# Tuning an antibody against a Streptomyces transcriptional regulator

Our target is a helix-turn-helix transcriptional regulator from Streptomyces: MRPSASPYCPYCKLGEPERWDNETEWIRQGFLRIPDLTDRELEMFKEMTCGPSNEELGKRLGMTVRTVKFHLENMRGKLGGLSRVQTCLLAVHHRIATCPAGHV

We start from this antibody Fv, numbered sequentially along each chain: VH: QVQLVQSGAEVKKPGASVKVSCKASGYTFTSYLIHWVRQAPGQGLEWMGYISPNSGGTSYHQNFKDRVTMTRDTSISTAYMELSRLRSDDTAVYYCARAPSERPLGDLLIIWGQGTTVTVSS VL: DIVMSQSPSSLSASVGDRVTITCKSSQSVWLSYLDIEFLAWYQQKPGKSPKLLIYWSSMLKSGVPDRFSGSGSGTDFTLTISSLQPEDFATYYCQQSNSGYTFGQGTKLEIK

Every structure and outcome here is a computed prediction, with no experiment behind it.

## Round 1: Heavy-chain Pro100Leu

We begin in CDR-H3, where heavy-chain Pro100 only grazes target Leu42. With leucine in its place, predicted affinity increases, and this becomes our baseline.

The leucine rests against target Pro35, and the whole pose shifts. Heavy-chain Thr28 and Ser31 gain hydrogen bonds to target Glu43 and Lys46, respectively, while light-chain Asp35 loses its salt bridge to target Arg28. The benefit could come from the new packing, or from freeing the loop of proline's constraint.

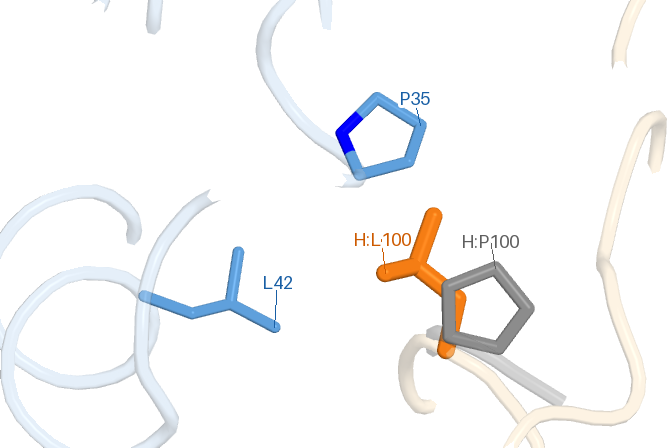
Heavy-chain Pro100Leu, with the old side chain in gray, the new one in orange, and target Pro35 and Leu42 in blue. Here and below, any dashes link polar atoms that lie close in one sampled model; the text follows the consensus of the predictions, so the two can differ.

## Round 2: Heavy-chain Ser31Glu

Over in CDR-H1, heavy-chain Ser31 bonds to target Lys46 through its backbone. Glutamate is predicted to be tolerated, and the baseline stays. The backbone bond survives and a salt bridge to the same lysine appears, but it may only repay the cost of pulling both charges away from water.

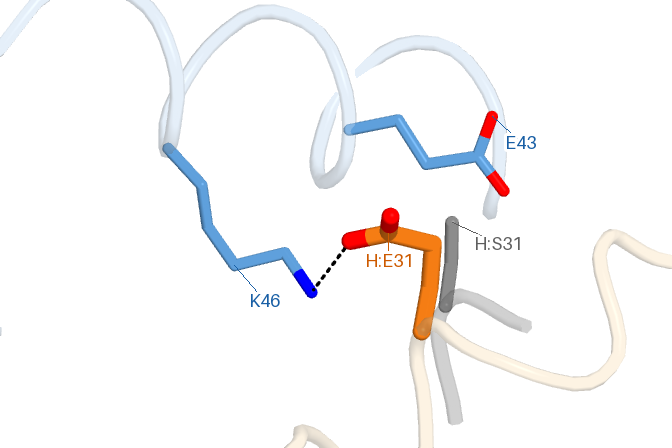
Heavy-chain Ser31Glu beside target Glu43 and Lys46.

## Round 3: Heavy-chain Arg103Met

Heavy-chain Arg103, in CDR-H3, lies against target Arg95 and Thr98, hydrogen-bonding to Thr98 and the Arg95 backbone. Swap in methionine and predicted affinity hardly moves, so we keep arginine.

Methionine touches both residues and also target Cys99. It gives up the hydrogen bonds but removes a positive charge close to Arg95, and those effects plausibly cancel.

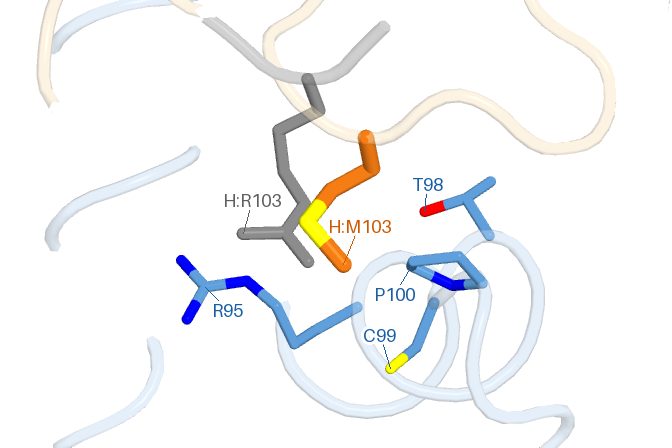
Heavy-chain Arg103Met with target Arg95, Thr98, Cys99 and Pro100.

## Round 4: Light-chain Tyr55Gly

Now consider a framework residue. Light-chain Tyr55 leans on target Pro35 and hydrogen-bonds to the backbone of target Leu32. With glycine, the modelled interaction gets weaker, and we drop the swap. Glycine makes no lasting contact, and light-chain Leu34 also loses its backbone bond to target Arg28. The missing ring and its hydrogen bond probably account for the cost.

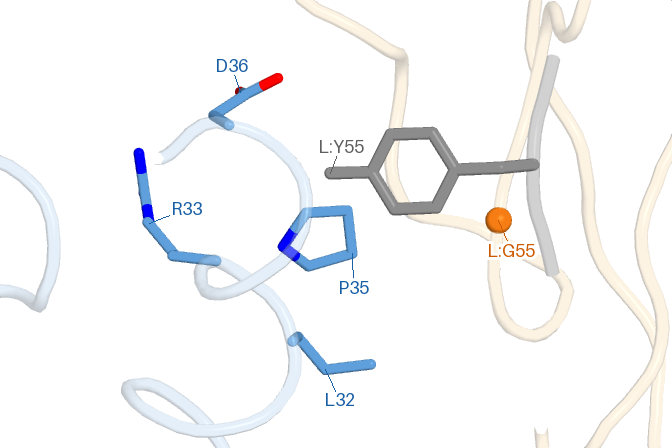
Light-chain Tyr55Gly facing target Leu32, Arg33, Pro35 and Asp36.

## Round 5: Light-chain Tyr55His

What if histidine takes that tyrosine's place against target Leu32 and Pro35? Predicted affinity is about the same, and tyrosine stays. Histidine reproduces both the hydrogen bond and the packing, although some contacts elsewhere slip away. Taken with glycine, this suggests that the position needs a ring able to donate a hydrogen bond.

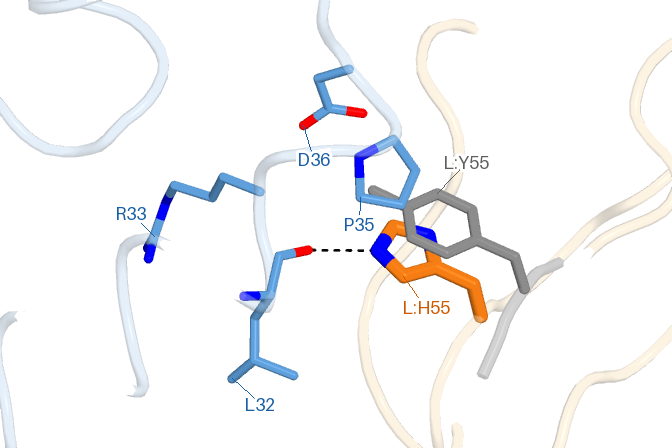
Light-chain Tyr55His facing target Leu32, Arg33, Pro35 and Asp36.

## Round 6: Light-chain Leu60Asn

In CDR-L2, light-chain Leu60 just brushes target Asp36. Asparagine is predicted to be tolerated, leaving the baseline as it is. It finds no steady partner on the target, and presumably there was little here to lose.

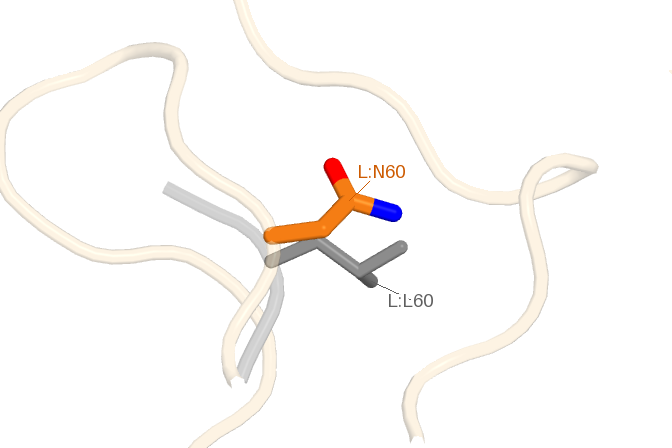
Light-chain Leu60Asn, with no target residue near enough to draw.

## Round 7: Light-chain Ile36Tyr

Light-chain Ile36, in CDR-L1, nestles against target Phe31 and Leu32. The swap to tyrosine is predicted to be severely damaging, so isoleucine remains. The variant cannot be placed reliably on the target, which leaves us no contacts to read. One possibility is that a long ring with a polar tip fits poorly in this hydrophobic spot.

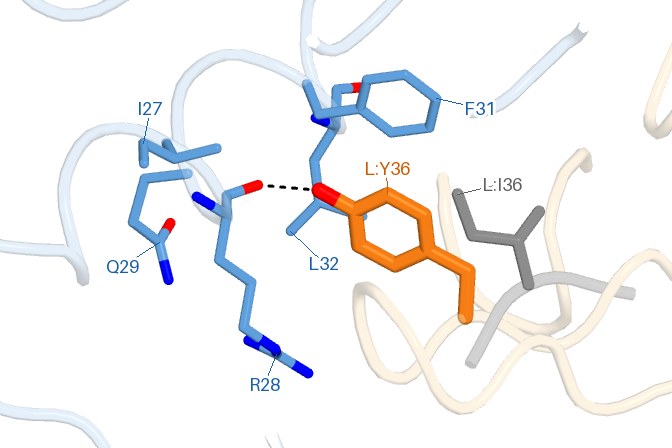
Light-chain Ile36Tyr near target Ile27, Arg28, Gln29, Phe31 and Leu32.

## Round 8: Heavy-chain Leu105Arg

Back in CDR-H3, heavy-chain Leu105 sits against target Thr98. With arginine, predicted affinity is much higher, and we have a new baseline.

Arginine keeps that contact, forms a backbone-to-backbone hydrogen bond with Thr98, and also bonds to the backbone of target Val104. Elsewhere, heavy-chain Tyr32 trades target Leu42 for Asp39 and Glu43, and light-chain Phe38 meets target Phe31. A likely explanation is that a long hydrogen-bond donor can secure the target's C-terminal tail in a way leucine cannot.

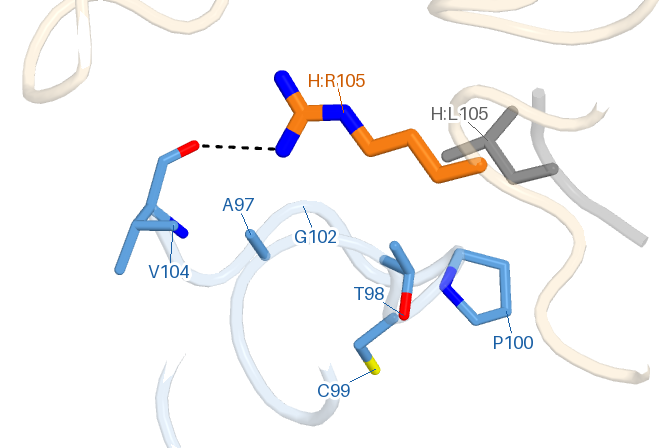
Heavy-chain Leu105Arg along target Ala97, Thr98, Cys99, Pro100, Gly102 and Val104.

## Round 9: Heavy-chain Arg103Asn

Heavy-chain Arg103 still touches and hydrogen-bonds to target Arg95 and Thr98. Shortening it to asparagine leaves the modelled interaction about as strong, and we keep the baseline. Asparagine holds on to Thr98 but lets go of Arg95. As with methionine, the positive charge looks dispensable.

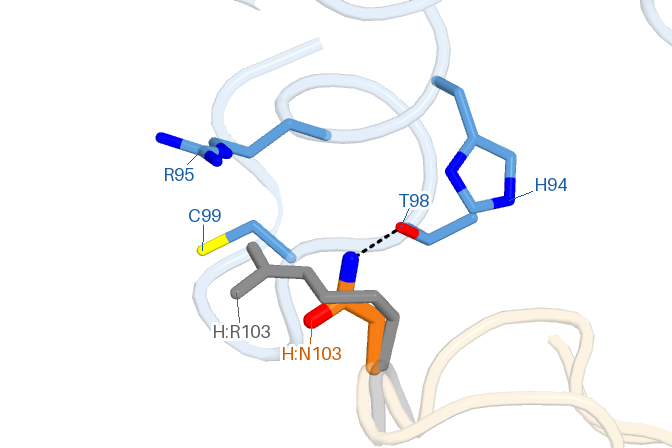
Heavy-chain Arg103Asn with target His94, Arg95, Thr98 and Cys99.

## Round 10: Light-chain Lys61Met

Light-chain Lys61, in CDR-L2, has only a glancing contact with target Pro35 in this baseline. Methionine is expected to make little difference to affinity, and lysine stays. The new side chain has no stable contact, which fits a position at the rim of the interface.

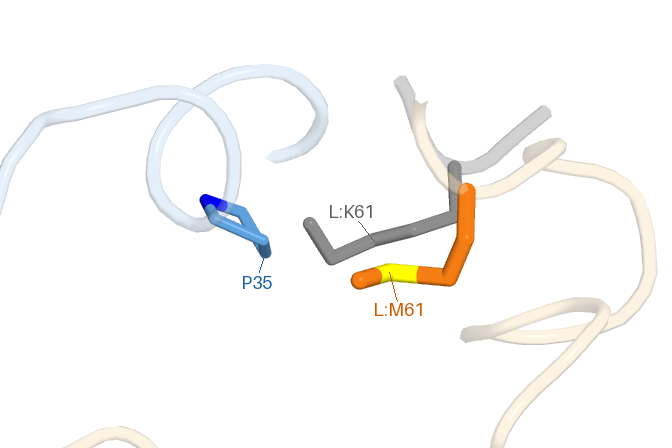
Light-chain Lys61Met near target Pro35.

## Round 11: Light-chain Met59Asp

In the same loop, light-chain Met59 lies across target Leu32 and Arg33. Put aspartate there and predicted affinity decreases sharply, so we keep methionine.

Notice that the contacts look attractive: aspartate still touches Leu32 and gains a salt bridge to Arg33. They do not explain the result. Perhaps holding a charge against hydrophobic Leu32 costs much more than the salt bridge returns.

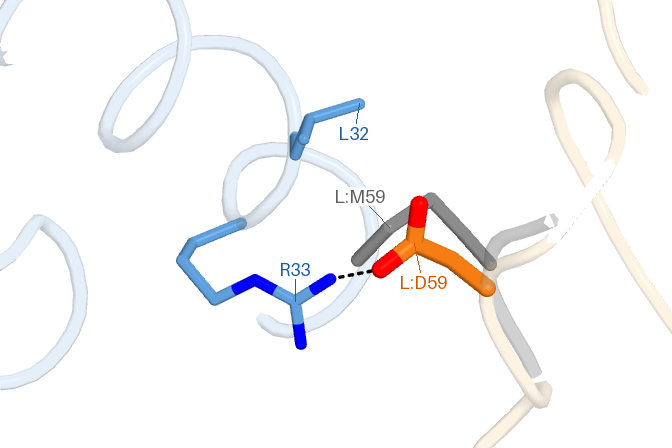
Light-chain Met59Asp against target Leu32 and Arg33.

## Round 12: Light-chain Leu31Gly

Light-chain Leu31, in CDR-L1, contacts target Ala97 and Val104. Cutting it back to glycine is predicted to be tolerated, though we don't carry it forward. Its contacts disappear, but light-chain Tyr33 and Leu34 now reach target Ala97, so the neighbours may be making up the difference.

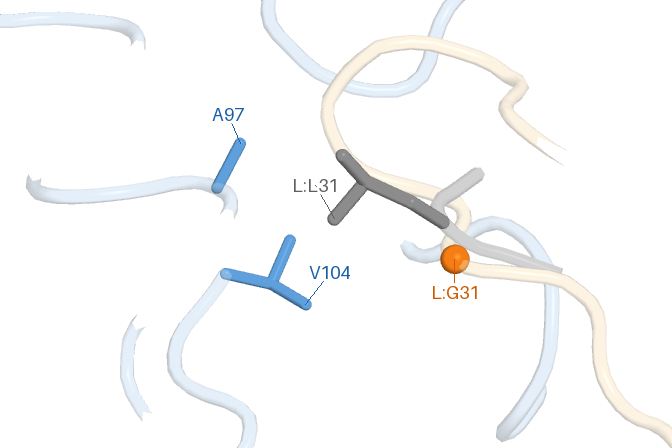
Light-chain Leu31Gly beside target Ala97 and Val104.

## Round 13: Light-chain Ile36Asp

We return to light-chain Ile36, against target Phe31 and Leu32, this time with aspartate. Predicted affinity is far lower, and the baseline stands. Again, no trustworthy pose emerges. With both a bulky ring and a small acid faring badly, we can infer a preference for a compact, nonpolar side chain.

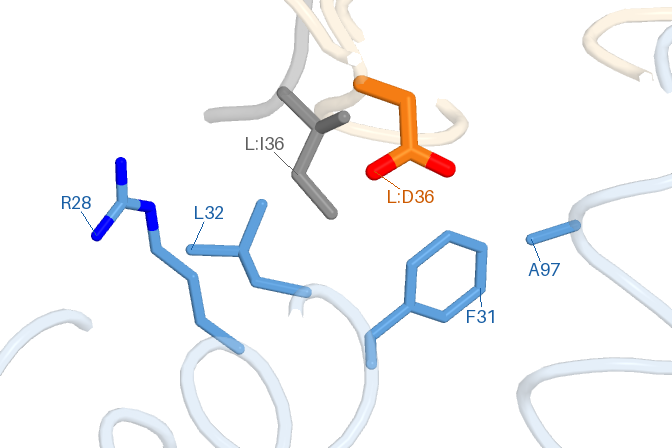
Light-chain Ile36Asp laid onto the baseline's pose, with target Arg28, Phe31, Leu32 and Ala97.

## Round 14: Heavy-chain Leu100Ser

Heavy-chain Leu100 now touches both target Pro35 and Leu42. With serine, predicted affinity is essentially unchanged, and leucine stays.

Serine only skims Leu42, while heavy-chain Tyr32 picks up contact with that residue. Think back to round 1: its gain may owe more to removing proline than to adding leucine, although the baseline has changed since then.

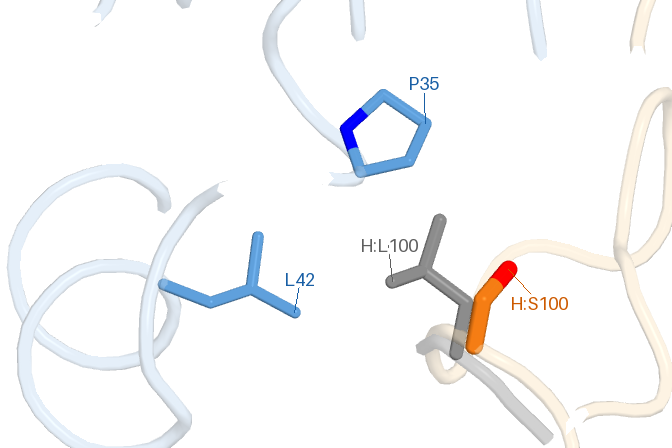
Heavy-chain Leu100Ser with target Pro35 and Leu42.

## Round 15: Heavy-chain Glu102Gly

Heavy-chain Glu102, in CDR-H3, began with a salt bridge to target Lys46 but now scarcely reaches it. The swap to glycine is expected to enhance affinity, and it joins the baseline.

Glycine itself makes equally little contact. Around it, though, the backbone of heavy-chain Ser101 bonds to Lys46, and farther off heavy-chain Ser31 meets target Glu43 and light-chain Trp30 meets target Arg2. Light-chain Met59 loses touch with target Arg33. Glycine's flexibility may let the loop settle more comfortably.

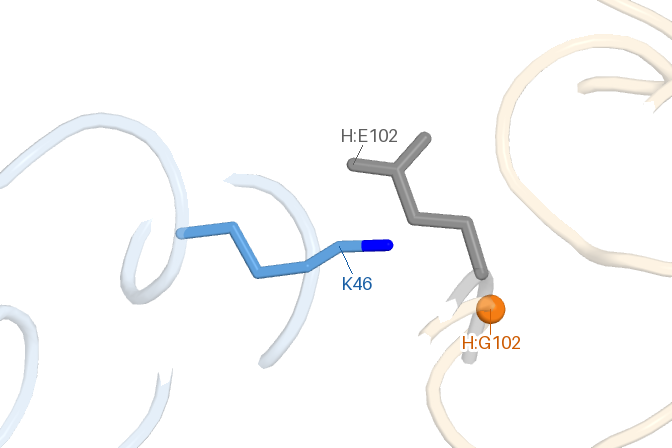
Heavy-chain Glu102Gly near target Lys46.

## Round 16: Heavy-chain Ser101Glu

Next door is heavy-chain Ser101, with its new backbone bond to target Lys46. Glutamate leaves predicted affinity level, so serine remains. The bond persists, and the side chain reaches target Leu42 and hydrogen-bonds to target His94. The cost of partly burying a charge may offset these additions.

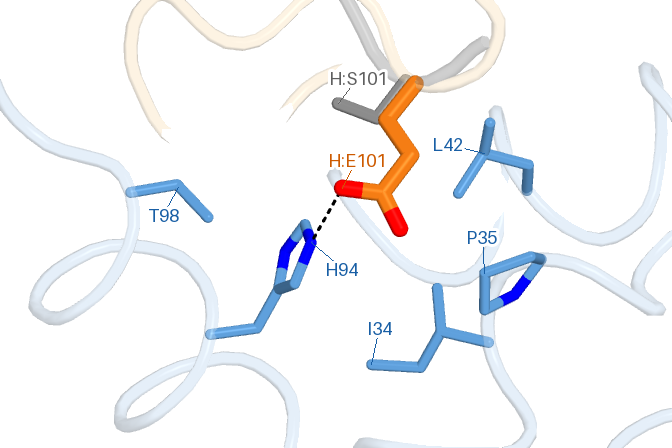
Heavy-chain Ser101Glu among target Ile34, Pro35, Leu42, His94 and Thr98.

## Round 17: Heavy-chain Ser31Tyr

Heavy-chain Ser31 now touches target Glu43 as well as bonding through its backbone to target Lys46. Tyrosine is predicted to be tolerated, and the baseline holds. It keeps those contacts and adds a hydrogen bond to target Glu47, perhaps too exposed to water to matter.

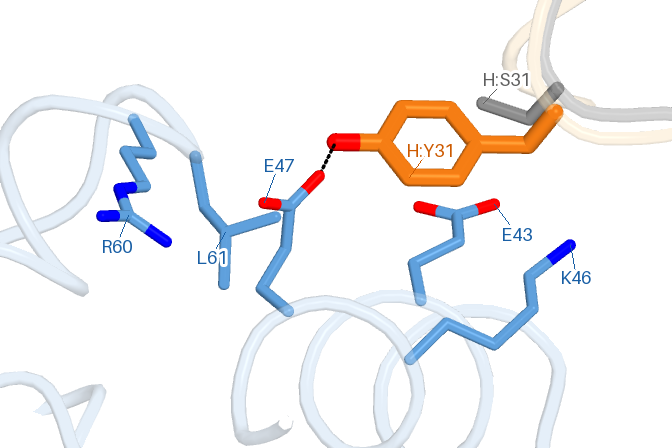
Heavy-chain Ser31Tyr with target Glu43, Lys46, Glu47, Arg60 and Leu61.

## Round 18: Heavy-chain Ser31Arg

How about arginine for that same serine, beside target Glu43 and Lys46? The modelled interaction gets neither stronger nor weaker, and serine stays. Arginine preserves the contacts and adds a salt bridge to target Glu47. Acidic, aromatic and basic swaps have all come out level here, which suggests that the backbone bond they share matters more than the side chain.

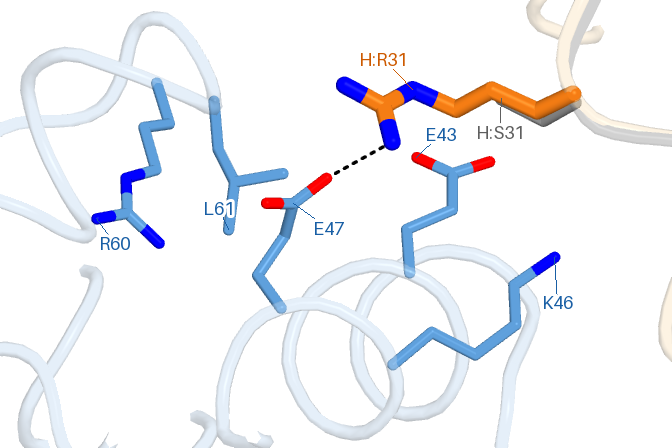
Heavy-chain Ser31Arg with target Glu43, Lys46, Glu47, Arg60 and Leu61.

## What this target wants

The best design carries heavy-chain Pro100Leu, Glu102Gly and Leu105Arg, all in CDR-H3, and its predicted affinity is far higher than where we started.

Here is its sequence: VH: QVQLVQSGAEVKKPGASVKVSCKASGYTFTSYLIHWVRQAPGQGLEWMGYISPNSGGTSYHQNFKDRVTMTRDTSISTAYMELSRLRSDDTAVYYCARALSGRPRGDLLIIWGQGTTVTVSS VL: DIVMSQSPSSLSASVGDRVTITCKSSQSVWLSYLDIEFLAWYQQKPGKSPKLLIYWSSMLKSGVPDRFSGSGSGTDFTLTISSLQPEDFATYYCQQSNSGYTFGQGTKLEIK

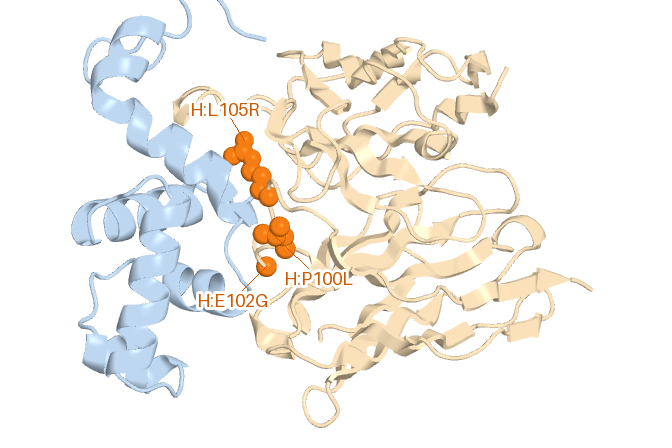
The final complex, with the target in pale blue, the antibody in pale orange, and the changes at heavy-chain 100, 102 and 105 as orange spheres.

The predictions favor largely hydrophobic cover over target Phe31, Leu32 and Pro35. That means a compact nonpolar residue at light-chain 36, a hydrogen-bonding ring at light-chain 55, and methionine over aspartate at light-chain 59. Light-chain Trp56 shares this patch, and heavy-chain Arg98 pairs with target Asp39, though neither was varied.

Along the heavy-chain loops, they favor arginine at 105 against the target's C-terminal stretch, glycine at 102, and leucine or serine at 100. Heavy-chain 31 and 101 hold target Lys46 through their backbones and, like 103, accept other side chains.

They argue against tyrosine or aspartate at light-chain 36, stripping the ring from light-chain 55, and trading hydrophobic contact for a salt bridge. Extra charge pairs at heavy-chain 31 bring no predicted gain in affinity.